# Fitting an antibody to an acyl carrier protein

We began with an antibody Fv seated against an acyl carrier protein from Actinomycetes, with both chains in contact. Structures and binding outcomes alike were computer predictions, not measurements.

Target: MEAQVRTILREHSGLGNAVRAIGIHDSLWLMGMTSAASVEVMLALESTFGFEFPDSELRHATFASIFSIVRSVRDLTGSVAR

Starting design: VH: QVQLKQSDAELVKPGASVKISCKASGYTSSPYYMHWVKQKPEQGLDWIGYIYSSNGETKYNEKFKDKVTLTADKSSSTASMHLNSLTSEDSAVYFCKRRFKPHLYWGQGTTLTVSS VL: DILMTQSHKFMSTSVGDRVSITCKASQDYDGLRAWYQQKPGRSPKVLIYSPPPGYTGVPDRFTGSGSGTDFTLTISNVQSEDLTDYFCQQASPKSITFGVGTKLELK

Predicted structure:
């Protein structure tokens, strides 16, 4: 899952290849991801993993890091194994 | 493009039950949240709950959990709201609402009138 | 639950004016903030839908702003068709709640 999220961020976040060096807890907002780019990331996550973010998960914190994105997608897709 | 068509207005007696339907038209295979919202005259909007199309998971506003049951039928692309034990306080316009990226769609509304 | 308070049930304005409609959340939260327009007998129409901020598709004269508990819908160059009802909304893990609405009417 993390590898797919990094690919989506590379393609849609506006951060490009810098994503390779970003730690899973590093702030994507402080690294320069714009709010417009986060919409593109959201749509790509929904398409890739086959789900829709509930309104309650449309929060700044959800898109704040690779870790927060992976946790949210895992919780929403029922990927609780492991 | 998705269009949400709701069932026709209902006039019912107190104590009865009613089912309001919301059918999505247009092309979609992606999972979605179908929300339901109540609007009484001169009052704001009350969120009732949602059903998730993929697995049928529901969440209810505590205010409505004993009044409302939400269902969805994937084969007909129809979500339904069942209201039980109707009283005059249930008289309102009821909307279904969903997101289909990048847009947000509301049904046309279904007027429920509970009258003796 | 997070209560959404629109302090003015009615606001008077004139065509061409700039008006700001306010909404206050009962507590600070990180979550969805939306504004809807509703004309009589019609279903609501989304004007502002954030975060993520920048979800658009409406005339440029409608802008959303605010932080913490306070947020605002600003209408620049008010048109006659804008004289209708406006609702704010929040979504959080616990609940989804709406403001009671503000009717924008001719002065």
């Amino acid at each position: 899952m993390e590898a797919q999220v990094r690919t989506i961020l590379r393609e849609h976040s506006g951060l490009g290849n810098a994503v390779r060096a970003i730690g899973i807890h590093d702030s994507l907002w402080l690294m320069g991801m714009t709010s417009a780019a986060s919409v593109e990331v959201m749509l790509a996550l929904e398409s890739t993993f086959g789900f829709e973010f509930p309104d309650s998960e449309l929060r700044h914190a959800t898109f704040a890091s690779i870790f927060s994105i992976v946790r949210s997608v895992r919780d929403l897709t029922g990927s609780v194994a492991r | 493009q998705v269009q949400l068509k709701q069932s026709d207005a209902e006039l019912v007696k107190p104590g009865a039950s009613v089912k309001i339907s919301c059918k999505a038209s247009g092309y979609t295979s992606s999972p979605y949240y179908m929300h339901w919202v109540k609007q009484k005259p001169e009052q704001g909007l009350d969120w009732i709950g949602y059903i998730y199309s993929s697995n049928g998971e529901t969440k209810y506003n505590e205010k409505f959990k004993d009044k409302v049951t939400l269902t969805a039928d994937k084969s007909s692309s129809t979500a339904s709201m069942h209201l039980n034990s109707l009283t005059s306080e249930d008289s309102a316009v009821y909307f279904c609402k969903r997101r289909f990226k990048p847009h947000l769609y509301w049904g046309q509304g279904t007027t429920l009138t509970v009258s003796s | 639950d997070i209560l959404m308070t629109q302090s003015h049930k009615f606001m008077s304005t004139s065509v061409g004016d700039r008006v700001s409609i306010t909404c206050k959340a009962s507590q600070d939260y990180d979550g969805l903030r939306a504004w809807y327009q509703q004309k009589p007998g019609r279903s609501p129409k989304v004007l502002i839908y954030s975060p993520p901020p920048g979800y658009t598709g409406v005339p440029d004269r409608f802008t959303g702003s605010g932080s913490g508990t306070d947020f605002t819908l600003t209408i620049s160059n008010v048109q006659s068709e804008d004289l209708t009802d406006y609702f704010c909304q929040q979504a959080s893990p616990k609940s989804i709640t709406f403001g009671v609405g503000t009717k924008l009417e001719l002065k």

With each chain numbered sequentially, heavy-chain Y33 and Y52 held the target's backbone at E52, while heavy-chain K97, R99 and K101 met the target's acidic D55 and E46. The light-chain loops lay across target S35, V39, D55 and L58 through A61.

## 1. Heavy-chain position 52

The first candidate changed Y to F at position 52, where tyrosine hydrogen-bonded to the backbone of target E52. It was predicted to perform far worse than the start, our working design. No reliable pose emerged, but the lost hydroxyl was the likely cause.

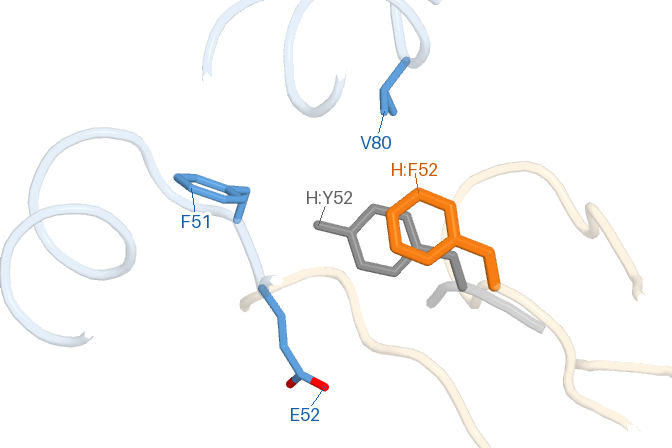
Heavy-chain Y (gray) to F (orange) at position 52, with target F51, E52 and V80 (blue). The close-ups each come from a single predicted structure, whose polar contacts are dashed; some don't hold up in repeat predictions, and the text doesn't count them.

## 2. Heavy-chain position 99

Next came R to N at position 99. Arginine formed a salt bridge with target E46 and rested against E52. The modelled binder engaged less tightly than the working design. Asparagine only grazed target E52 and D55, presumably too short, and lacking the charge, to replace that bridge.

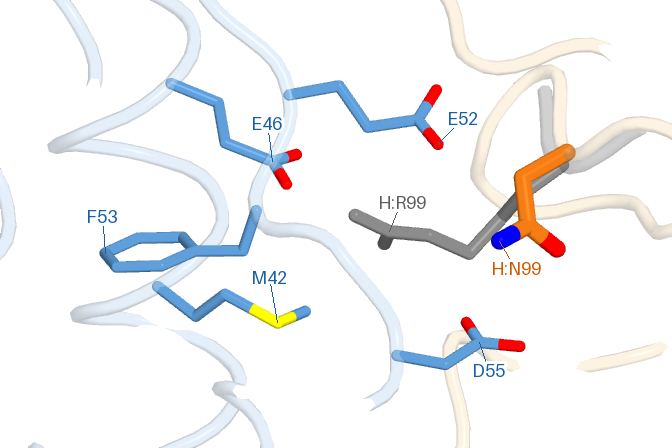
Heavy-chain R to N at position 99, with target E46, E52 and D55.

## 3. Heavy-chain position 52

Y to V at position 52 revisited the tyrosine bonded to target E52. The prediction came back far worse than the working design. The complex could not be placed confidently; valine, like phenylalanine, had no hydroxyl to offer.

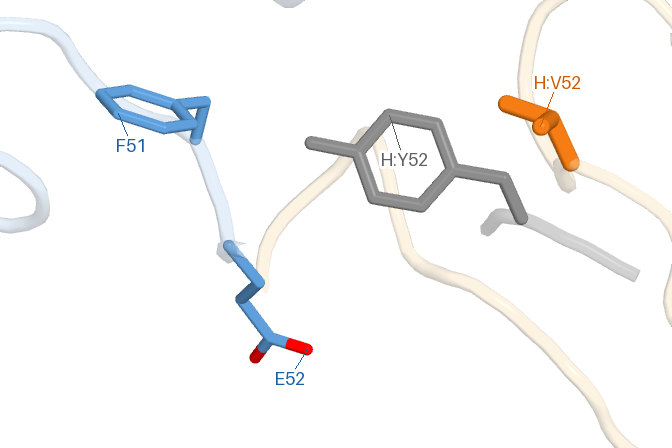
Heavy-chain Y to V at position 52, with target F51 and E52.

## 4. Heavy-chain position 99

R to Y at position 99 replaced the partner of target E46 with an aromatic ring. The computed interface was far poorer than the working design's. Without a trustworthy pose, lost charge and awkward bulk remained only plausible explanations.

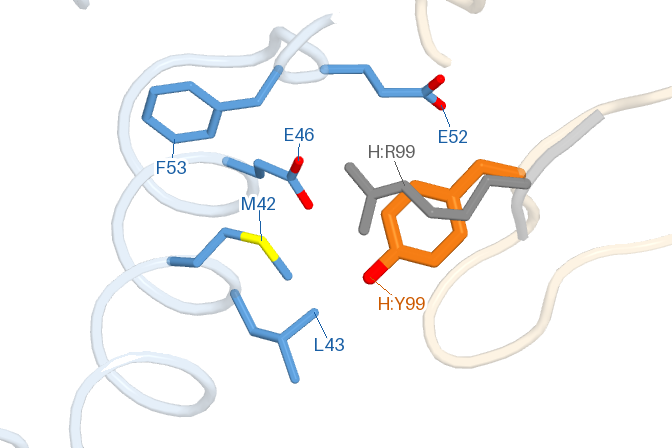
Heavy-chain R to Y at position 99, with target M42, E46 and E52.

## 5. Light-chain position 93

Here the mutation was P to I at position 93, where proline brushed target S56. Predicted binding was essentially unaffected, so proline stayed. Isoleucine skimmed target S56 and R59, probably burying too little surface to matter.

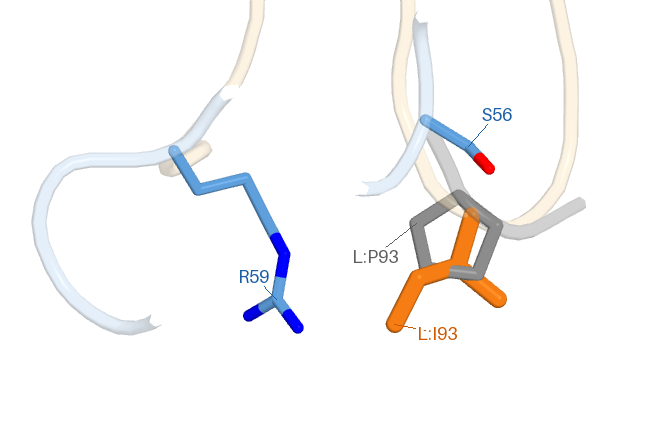
Light-chain P to I at position 93, with target S56 and R59.

## 6. Light-chain position 51

P to I at position 51 altered a residue resting on target R59. This candidate was predicted to perform on par with the working design and was set aside. Isoleucine reached the hydrophobic target residues L58 and F63, apparently without net benefit.

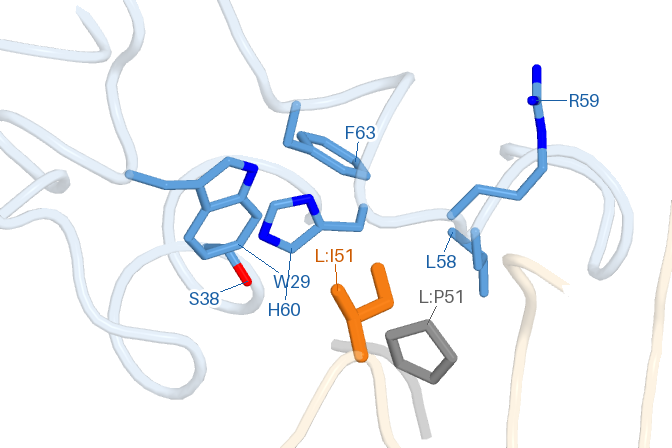
Light-chain P to I at position 51, with target L58, R59 and F63.

## 7. Light-chain position 53

P to A at position 53 trimmed a ring lying against target S35. The binder was expected to engage about as tightly as the working design, which stood. Alanine only grazed target S35, A36 and V39, suggesting that the ring contributed little.

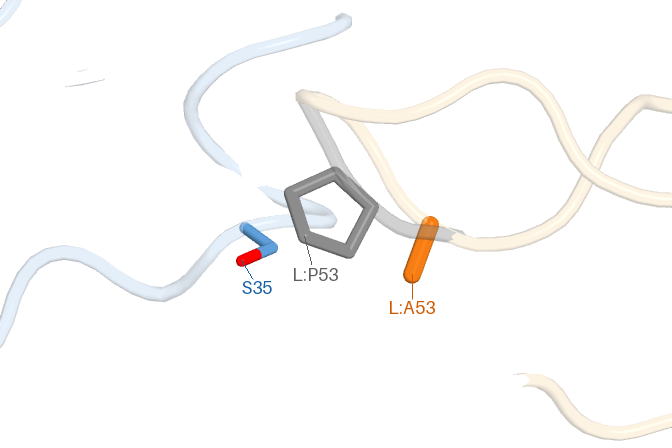
Light-chain P to A at position 53, with target S35.

## 8. Light-chain position 51

P to F at position 51 returned to the proline against target R59. The prediction came out better, and this became the working design. Phenylalanine nestled against target V39, L58 and F63, while light-chain P52 lost its packing with V39. The aromatic ring probably covered this hydrophobic patch more fully than isoleucine had.

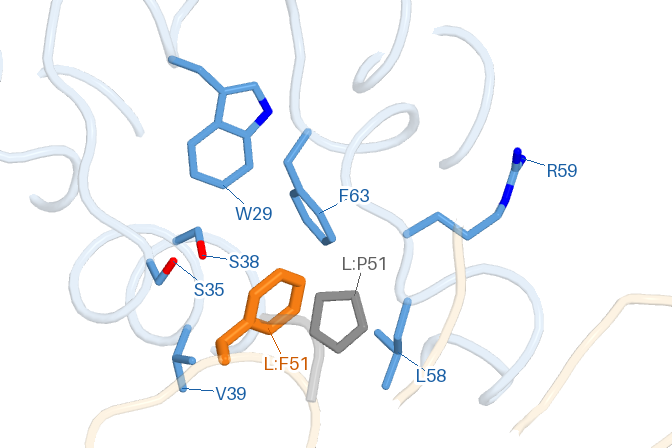
Light-chain P to F at position 51, with target V39, L58, R59 and F63.

## 9. Light-chain position 50

S to V at position 50 changed a serine with no lasting target contact. The computed interface roughly equalled the working design's, so serine remained. Valine found no partner either, which likely explained the tie.

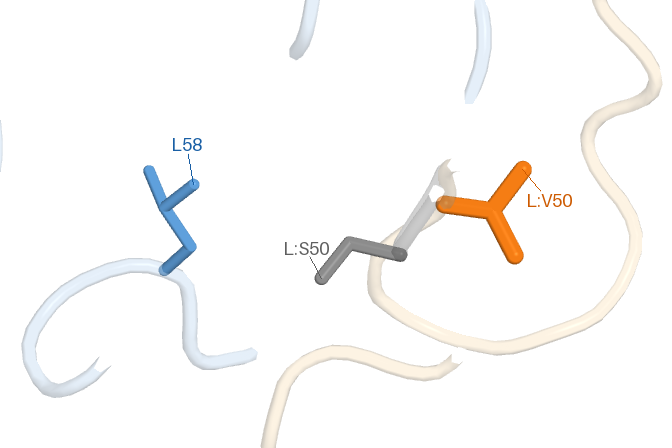
Light-chain S to V at position 50, with target L58.

## 10. Heavy-chain position 102

Here we examined P to R at position 102, where proline brushed target L43. Predicted binding was enhanced, and the mutation was kept. Arginine formed a salt bridge with target E40. That pairing apparently outweighed the loss of heavy-chain K101's contacts with target E46 and the target's F51 backbone.

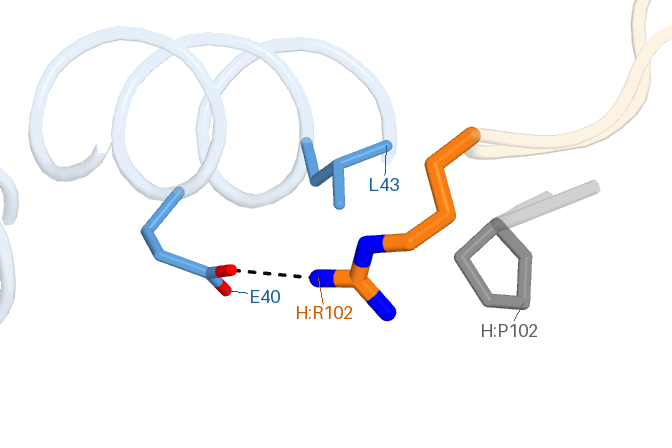
Heavy-chain P to R at position 102, with target E40 and L43.

## 11. Heavy-chain positions 32 and 101, light-chain position 52

This candidate combined heavy-chain Y to H at position 32, heavy-chain K to R at position 101 and light-chain P to F at position 52. The old residues respectively grazed target E52, leaned on L43 and grazed W29. It was predicted to outperform the working design, and all three mutations were carried forward.

Both heavy-chain replacements kept their predecessors' contacts, while phenylalanine settled onto target V39 and M42. Elsewhere, light-chain S50 gained a hydrogen bond to the target's L58 backbone, and light-chain D30 let go of target H60. Broader hydrophobic packing may have helped, but no mutation could be credited alone.

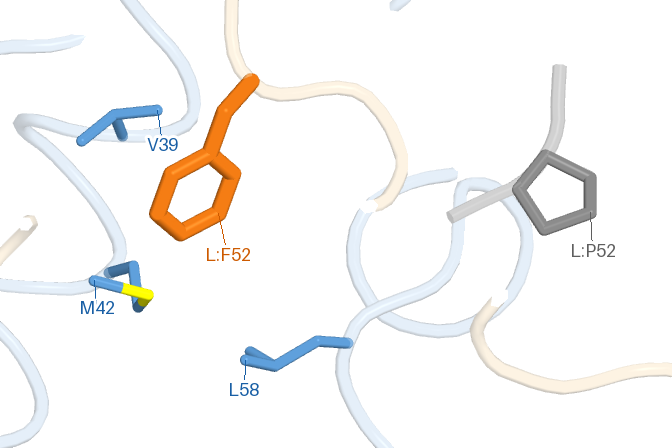
Light-chain P to F at position 52, with target V39, M42 and L58 and the old binder overlaid on the new pose.

## 12. Light-chain position 95

S to L at position 95 enlarged a residue without steady target contact. The modelled binder engaged about as tightly as the working design and was not adopted. Leucine, too, seemed out of reach.

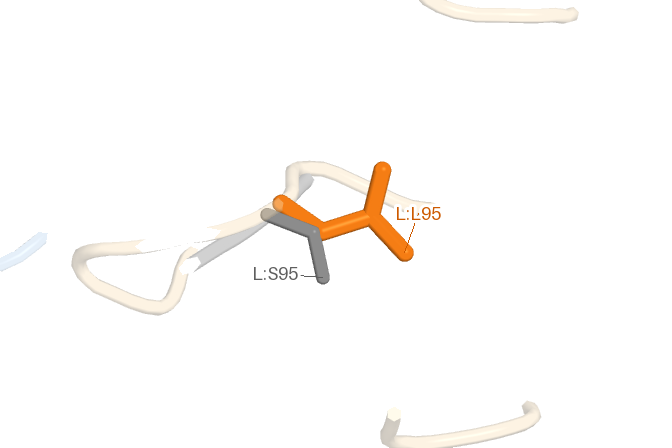
Light-chain S to L at position 95, with no target residue close enough to show.

## 13. Heavy-chain position 54

S to G at position 54 removed a side chain with no regular target partner. The prediction was about equivalent, leaving the working design unchanged. Glycine made no lasting contact either, so probably little was at stake.

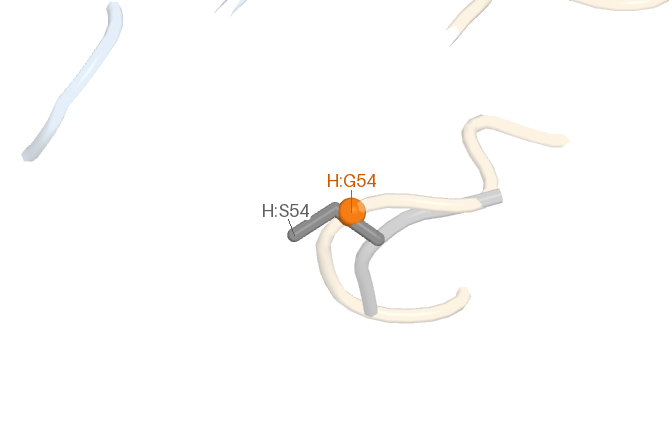
Heavy-chain S to G at position 54, with no target residue nearby.

## 14. Heavy-chain position 99

R to Y at position 99 returned in the updated binder. Arginine now bridged to target E46, lay against M42 and E52, and hydrogen-bonded to the F53 backbone. The computed interface was far worse than the working design's. Tyrosine retained only the packing against target E52, suggesting again that a neutral residue could not replace arginine's polar bonds.

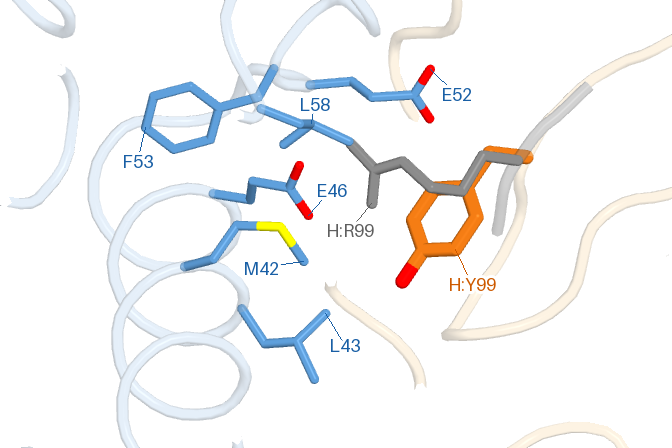
Heavy-chain R to Y at position 99, with target M42, E46, E52 and F53.

## 15. Heavy-chain positions 53 and 103, light-chain position 54

Here heavy-chain S to A at position 53 and H to G at position 103 joined light-chain G to D at position 54. None of the old residues touched the target consistently. Predicted binding was about unchanged, and the mutations were dropped.

The replacements also lacked steady contacts. Among the shifts elsewhere, heavy-chain K97 lost its salt bridge to target D55, while light-chain L32 and Y49 gained contacts there, perhaps compensating.

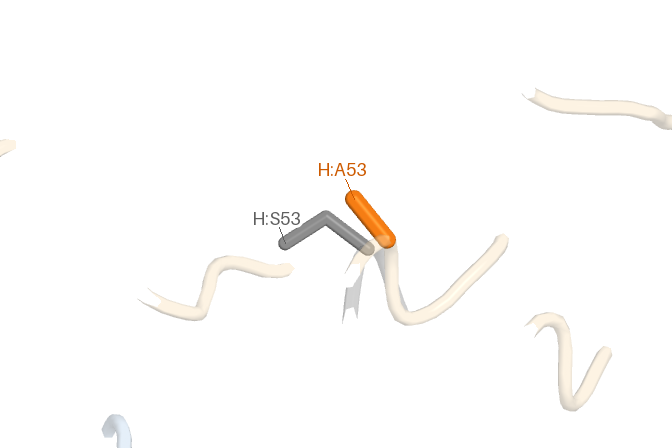
Heavy-chain S to A at position 53, with no target residue in range.

## What the predictions favored

Candidate 11 was the best overall, with predicted binding far better than the start. It carried heavy-chain H32, R101 and R102, plus light-chain F51 and F52.

Final design: VH: QVQLKQSDAELVKPGASVKISCKASGYTSSPHYMHWVKQKPEQGLDWIGYIYSSNGETKYNEKFKDKVTLTADKSSSTASMHLNSLTSEDSAVYFCKRRFRRHLYWGQGTTLTVSS VL: DILMTQSHKFMSTSVGDRVSITCKASQDYDGLRAWYQQKPGRSPKVLIYSFFPGYTGVPDRFTGSGSGTDFTLTISNVQSEDLTDYFCQQASPKSITFGVGTKLELK

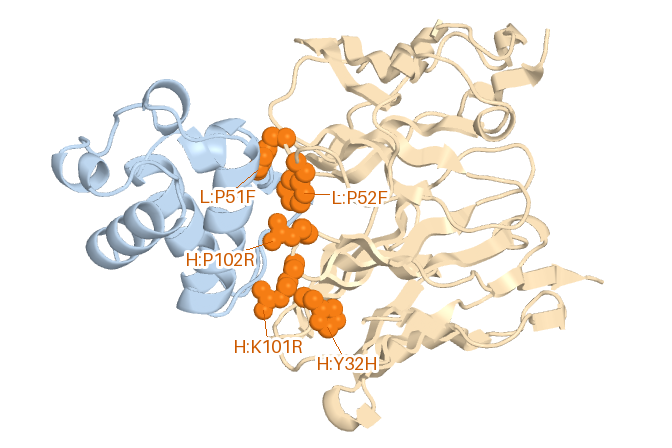
The final complex, with the target pale blue, the binder pale orange and side chains changed from the start as orange spheres.

The predictions favored polar anchors beside aromatic packing. On the heavy chain, that meant tyrosine at 52 for the target's E52 backbone, and long, positive arginines at 99 and 102 for target E46 and E40. On the light chain, it meant phenylalanine at 51 against target L58 and F63. Light-chain F52 covered target V39 and M42, though it was tested only in combination. Heavy-chain Y33 and K97 and light-chain L32 and Y49 also lined the interface but were never varied.

Mutations at the fringe, or away from the target, offered little predicted gain. The changes to avoid were removing the hydroxyl at heavy-chain 52 and putting a neutral side chain at heavy-chain 99.